Scientist: The target is subunit IIA of a PTS lactose/cellobiose transporter from Bacillota: MNIHENAFSIILHSGNARSKTMQALQSAREQQFSEADNLLEEAEKEINVAHKVQTEMIQSNARGEEINLSILLIHAQDHLMTAMLAIDLAKEILLLHKDKVQK

The starting binder is a nanobody, numbered sequentially along its chain: QVQLVESGGGSVQAGGSLRLSCAASGVTNGIGGMGWFRQAPGKQREFVAAIIWNEGEIYYADSVKGRFTITRDNAKNTMYLQMDSLKPEDTAVYYCNAYVRDSTGELTSYWGQGTQVTVSS

Structure prediction before any mutation:
């Protein structure tokens, strides 16, 4: 898979993860916590796919294979990092919603 | 089964226009995004343009900015590429790529068979 195909894959899997994360937060606001947990689990699966593509590119570079940077690839890294952060924050927000109902 | 069907390729004189289409069939859980790639004889396949389906974000390769326009029709699961001010350097086989959600919401990548675009001097 060439560098632009890798970048496109990262962008789309990261975007899908972010979309599921936002849906999970909506479910949490509606106190549908089982659905929210399931959506975050699905978001993590998508982010793992994108992260695996990134990891393979890093390992290829460590073996001496050339990586030609492009604006698309740089943009793909931004999507991956923001989606990872969104998932991490959404997990904390879900806990806050659950604590609010418990007490 | 997901299938991608490209159309609209052909031969044109430099400065002319062509419009490519890529229709996705067998899509049951939505499209994540679609893109156009091209491969000229003796060259690596290169990125042309892409669209993130729901958000509508659009990306272009520098070599086509200002000349090519990507659009989508959500209702038809179809992506288009309007190619204006064509140059001989645009001669290539153009491939449609799509990321389509399965029943679990995970994305899988699909490729079309390609359509030839030939731009003569």
């Amino acid at each position: 898979m060439n560098i632009h195909e890798n970048a496109f894959s990262i962008i789309l899997h990261s975007g899908n993860a972010r979309s599921k994360t936002m849906q999970a937060l909506q479910s949490a606001r509606e106190q549908q916590f089982s659905e929210a947990d399931n959506l975050l689990e699905e978001a993590e699966k998508e982010i793992n796919v994108a992260h695996k593509v990134q990891t393979e590119m890093i390992q290829s570079n460590a073996r001496g294979e050339e990586i030609n940077l492009s604006i698309l690839l740089i943009h793909a890294q931004d999507h991956l990092m923001t989606a990872m952060l969104a998932i991490d924050l959404a997990k904390e927000i879900l806990l806050l919603h659950k604590d609010k109902v418990q007490k | 089964q997901v299938q991608l069907v490209e159309s609209g390729g052909g031969s044109v004189q430099a400065g002319g226009s062509l419009r490519l289409s890529c229709a996705a069939s067998g899509v049951t859980n939505g499209i994540g995004g679609m893109g156009w790639f091209r491969q000229a004889p003796g060259k690596q396949r290169e990125f042309v343009a892409a669209i993130i389906w729901n958000e509508g974000e659009i990306y272009y390769a520098d070599s086509v900015k200002g000349r090519f326009t990507i659009t989508r029709d959500n209702a038809k699961n179809t992506m288009y590429l309007q190619m204006d001010s064509l140059k001989p350097e645009d001669t290539a086989v153009y491939y449609c790529n799509a990321y389509v959600r399965d029943s679990t919401g995970e994305l899988t990548s699909y490729w079309g068979q390609g359509t030839q675009v030939t731009v003569s001097s």

How does it sit?

Colleague: Against a helical surface. Its framework residues F37, R45, F47 and W111 cover the area around target H4, E5 and F8, with R45 forming a salt bridge to E5. CDR2 meets target F8, I11, L12, L72, H75 and H79, while CDR3 stretches from F8 to N16 and across to E46. All structures and outcomes here are computed predictions, untested by experiment.

Scientist: Taking that nanobody as the reference, does E106L gain or lose affinity?

Colleague: It gains predicted affinity and becomes the reference. The CDR3 glutamate lies against target E46, whereas leucine touches both K45 and E46. Removing a charge next to a like charge probably helps.

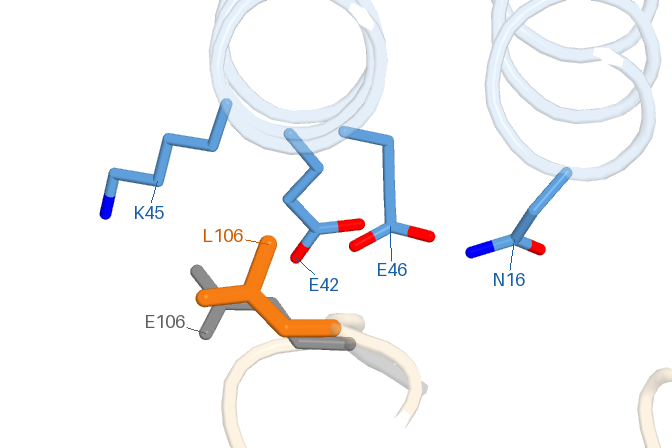
E106L near target N16, E42, K45 and E46, with the old side chain gray, the new one orange and target residues blue. In every panel, a dashed line is a polar contact in that particular model; the text goes by what most predictions agree on, which may be fewer bonds.

Scientist: Which way does affinity move with G33R?

Colleague: Sharply downward in the predictions. This CDR1 glycine only grazes target F8 and L12, and arginine leaves the complex without a reliable placement. There may be no room for a long, charged side chain.

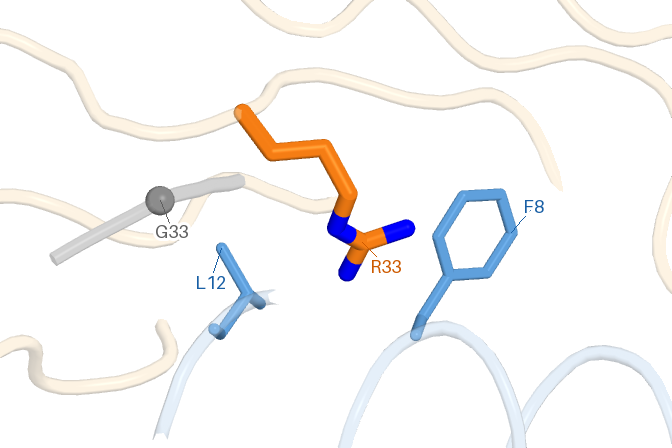
G33R beside target F8 and L12.

Scientist: Is T104E likely to gain or lose affinity?

Colleague: Likely to gain, by prediction, so it joins E106L in the reference. In CDR3, threonine brushes target E42, and glutamate also brushes K20 and K45. Attraction to those lysines is plausible, though no salt bridge appears.

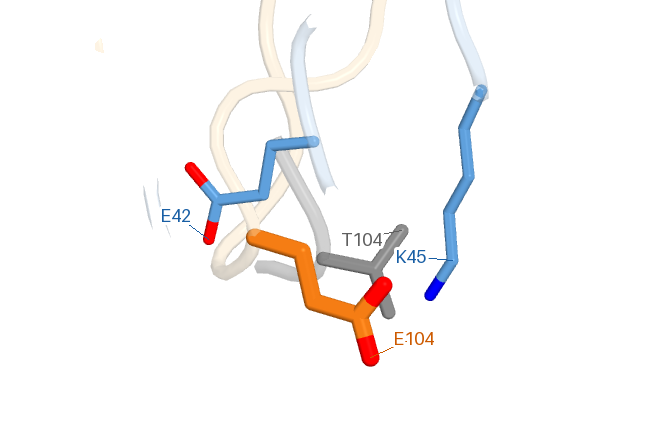
T104E near target E42 and K45.

Scientist: How would you describe the impact of Y99V?

Colleague: Strongly negative for predicted binding. The CDR3 tyrosine rests on target F8, S9 and L12, and with valine no dependable binding arrangement emerges. A short, branched side chain presumably cannot cover the same stretch of helix.

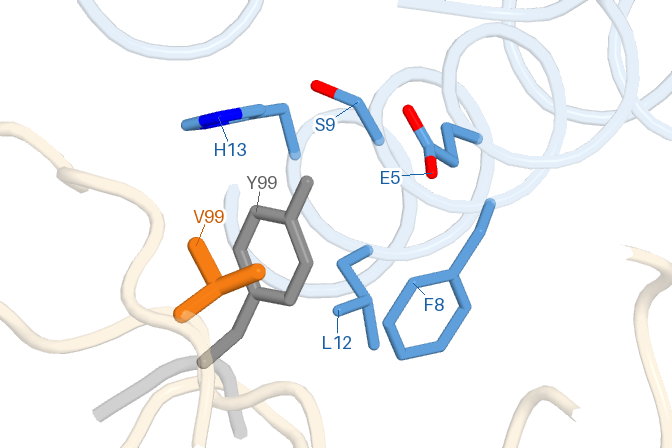
Y99V with target E5, F8, S9, L12 and H13.

Scientist: Does L107A gain or lose against the reference?

Colleague: It loses a great deal of predicted affinity. Alanine keeps the backbone hydrogen bond to target E46 but gives up leucine's packing on L12, H13 and N16. Neighbouring binder L106 also loses target E42, suggesting that leucine anchors this part of CDR3.

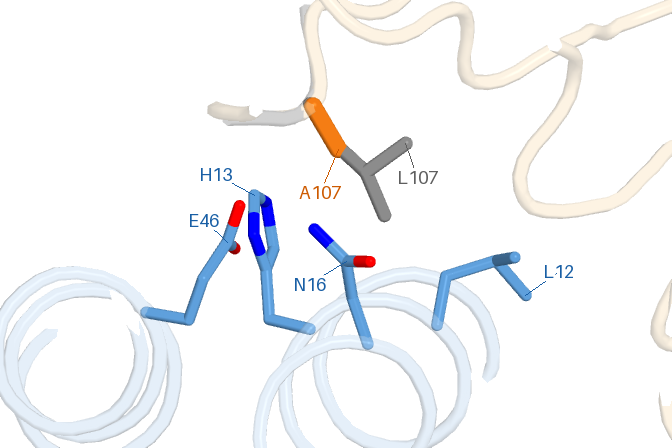
L107A among target L12, H13, N16 and E46.

Scientist: Where does A50Y take affinity?

Colleague: Upward, as modelled, and the reference now carries E106L+T104E+A50Y. Alanine in CDR2 touches target F8, while tyrosine also reaches L12. Binder F47 and Y59 pick up F8, although F37 leaves target H4 and F8, and F47 leaves L72. Fuller coverage of this hydrophobic patch may outweigh those losses.

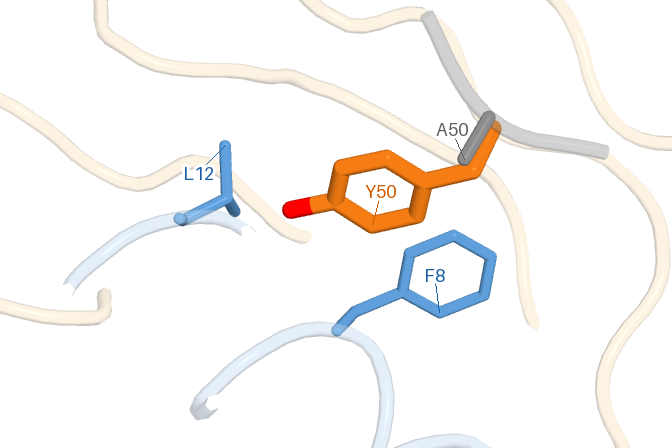
A50Y beside target F8 and L12.

Scientist: Would you expect a gain or a loss from Y99H?

Colleague: A predicted loss. In this reference tyrosine contacts target S9 and L12, but histidine keeps only L12. Its smaller, more polar ring seems an incomplete replacement.

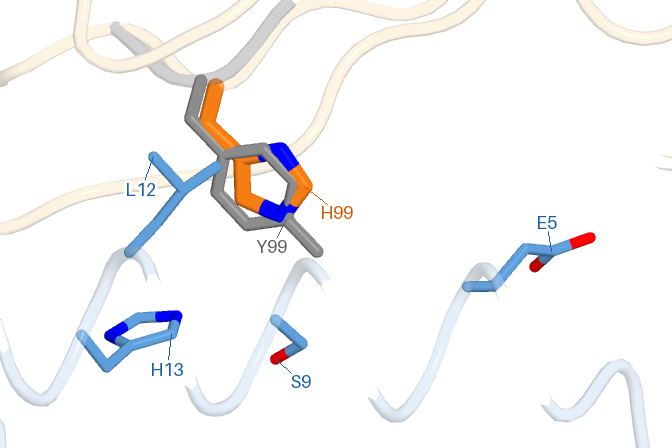
Y99H with target E5, S9, L12 and H13.

Scientist: What is the impact of Y99T?

Colleague: Very negative, according to the predictions. Threonine also holds target L12 and loses S9. Further away, binder R45 loses its salt bridge to target E5 and binder L106 comes off E42, so the ring may steady the wider interface.

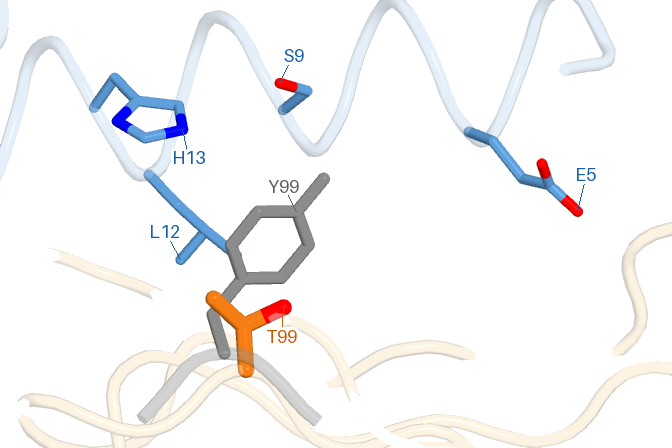
Y99T with target E5, S9, L12 and H13.

Scientist: Does the I58T design gain or lose affinity?

Colleague: Neither; predicted affinity is conserved, and the reference keeps isoleucine. Neither side chain at this CDR2 position makes lasting contact with the target, which probably explains the tolerance.

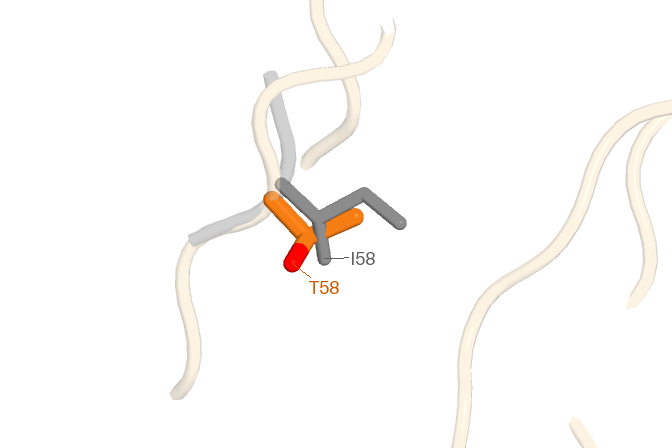
I58T, with no target residue near enough to show.

Scientist: In which direction does I52F move affinity?

Colleague: Downward, as computed. Isoleucine in CDR2 lies against target L12, and phenylalanine adds F8 and I11. The contacts alone don't explain the drop, though the larger ring may fit awkwardly.

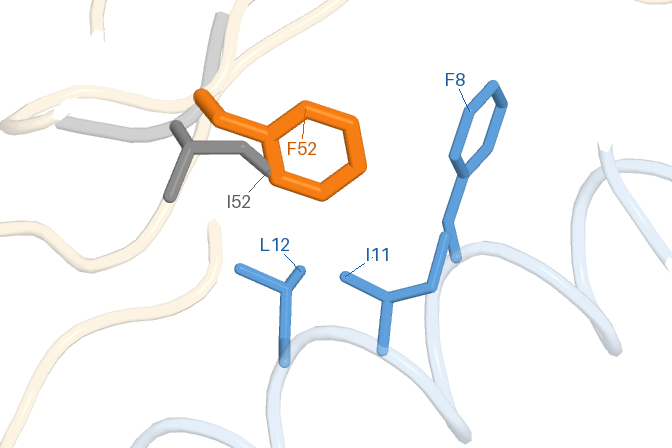
I52F against target F8, I11 and L12.

Scientist: Is a gain or a loss likelier with R101N?

Colleague: Neither; predicted affinity holds, and the reference stands. Asparagine preserves this CDR3 position's hydrogen bond to target N16. Binder G105 adds a backbone hydrogen bond to target K20, and binder L106 touches K45, without evident benefit.

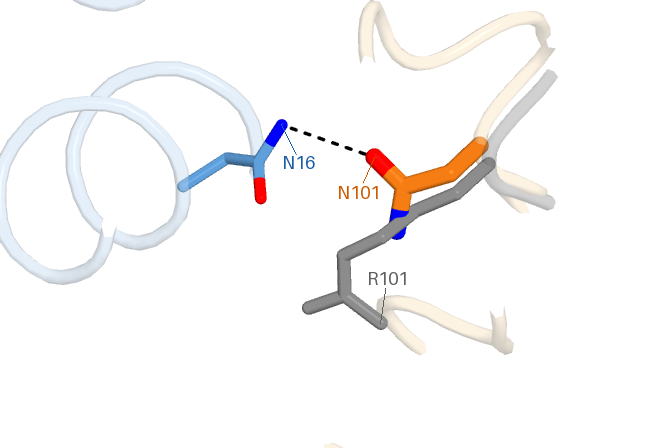
R101N near target N16.

Scientist: How does G33H affect binding?

Colleague: Very unfavorably, in the model. Glycine just skims target L12, and histidine yields no trustworthy placement. Since histidine is mostly uncharged, crowding looks a better explanation than charge.

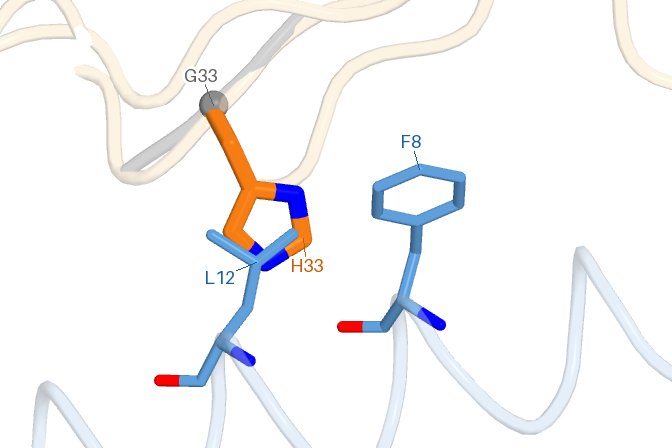
G33H laid onto the earlier design's pose, beside target F8 and L12.

Scientist: Does Y99S gain affinity or lose it?

Colleague: It loses heavily in the predictions. Serine gives up target S9 and scarcely reaches L12, while binder L106 loses target E42. A hydroxyl without the ring apparently cannot do tyrosine's job.

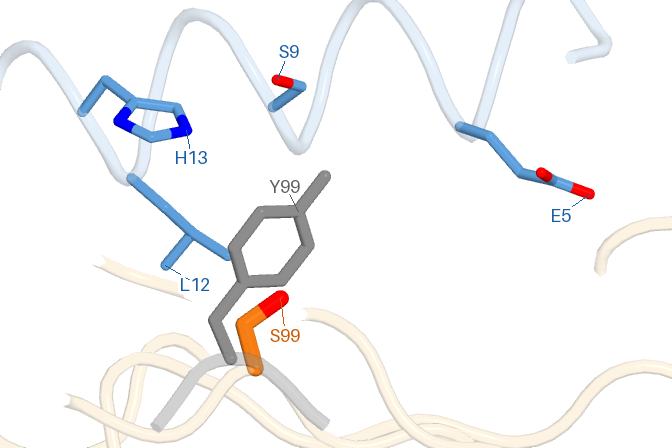
Y99S with target E5, S9, L12 and H13.

Scientist: Which way does affinity go with R101T?

Colleague: Nowhere; predicted affinity stays put, as does the reference. Threonine drops the hydrogen bond to target N16 and has no steady contact. Binder G105 and L106 again reach target K20 and K45, respectively, which may compensate.

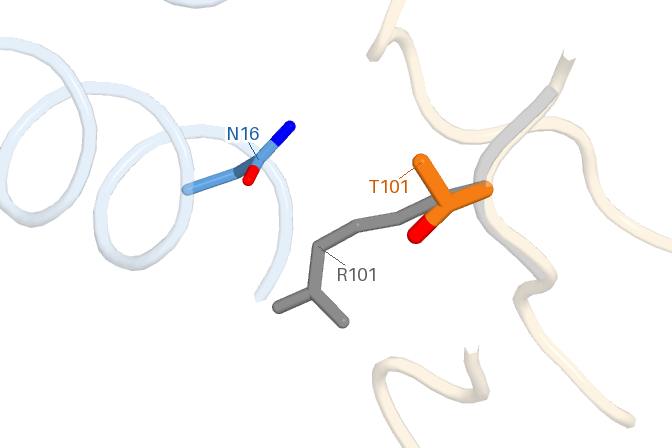
R101T near target N16.

Scientist: How do you assess Y50V, gain or loss?

Colleague: Likely neither; computed affinity holds, and tyrosine stays. Valine keeps target F8 but loses L12, and the surrounding binder contacts revert to those seen with alanine. The contacts don't explain why it matches tyrosine, but modest extra hydrophobic bulk may be enough.

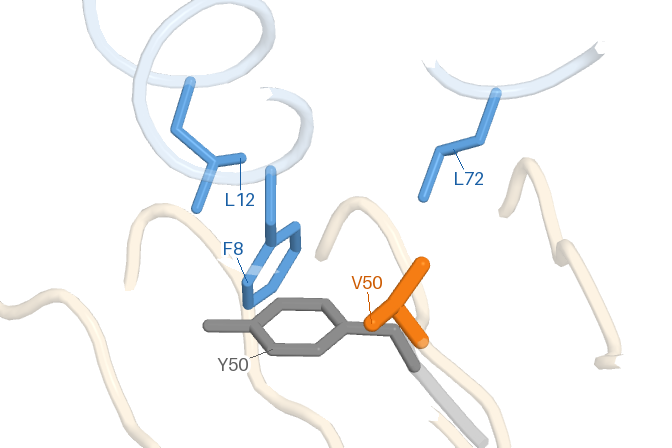
Y50V with target F8, L12 and L72.

Scientist: What impact does L106F have?

Colleague: Most likely a negligible one on predicted binding, so leucine stays. Leucine now rests on target E42 and E46, and phenylalanine adds K20 and K45. This charged surface seems to accept either uncharged side chain without rewarding extra size.

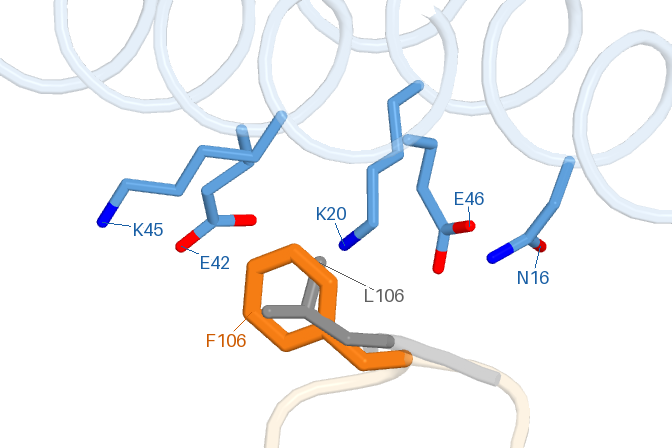
L106F among target N16, K20, E42, K45 and E46.

Scientist: Does G33E gain or lose affinity?

Colleague: It suffers a large predicted loss. Where glycine lightly touches target L12, glutamate leaves the binding arrangement unresolved. With arginine and histidine faring similarly, the position probably needs glycine's small size or backbone flexibility.

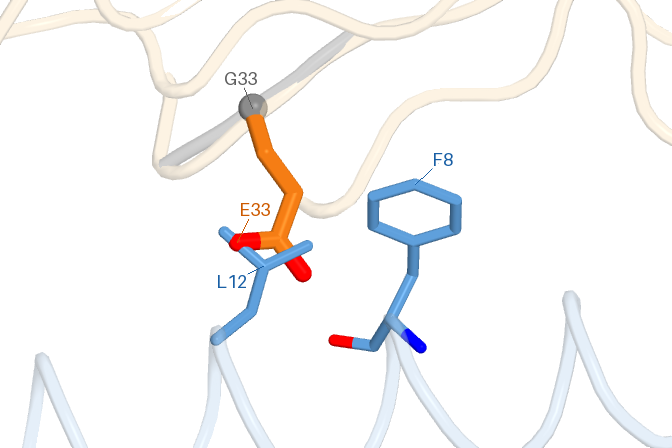
G33E laid onto the earlier design's pose, beside target F8 and L12.

Scientist: And where does affinity move with R101S?

Colleague: Its predicted value barely shifts, so arginine stays. Like threonine, serine loses the hydrogen bond to target N16, while binder G105 gains target K20 and binder L106 gains K45. That side-chain bond appears dispensable.

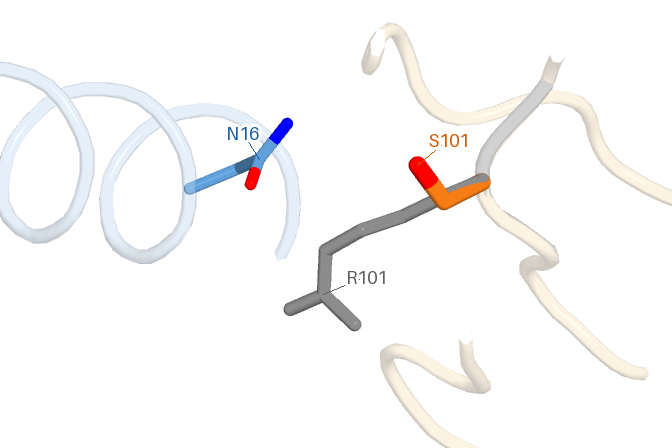
R101S near target N16.

Scientist: Which design comes out best overall?

Colleague: E106L+T104E+A50Y, which is predicted to bind far better than the start and has a confidently modelled interface: QVQLVESGGGSVQAGGSLRLSCAASGVTNGIGGMGWFRQAPGKQREFVAYIIWNEGEIYYADSVKGRFTITRDNAKNTMYLQMDSLKPEDTAVYYCNAYVRDSEGLLTSYWGQGTQVTVSS

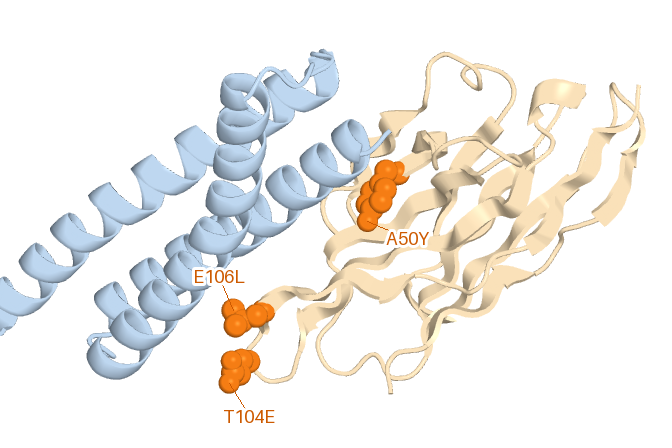
The final complex, with the target pale blue, the binder pale orange and the side chains that differ from the start as orange spheres.

Scientist: So what does this target want from a binder?

Colleague: The predictions favor close hydrophobic coverage of its helix from F8 to N16. On the binder, that means tyrosine at 99, leucine at 107, isoleucine over phenylalanine at 52, and tyrosine or valine over alanine at 50. Near target K20, E42, K45 and E46, they favor glutamate at binder 104 and leucine or phenylalanine at 106.

Binder F37, R45, F47, Y59 and W111 also support the modelled interface, though no substitution probes them, while 58 and 101 tolerate the small polar replacements tried. The predictions argue against shrinking Y99 or L107, putting bulk in place of G33, or keeping glutamate at 106 next to the target's E46.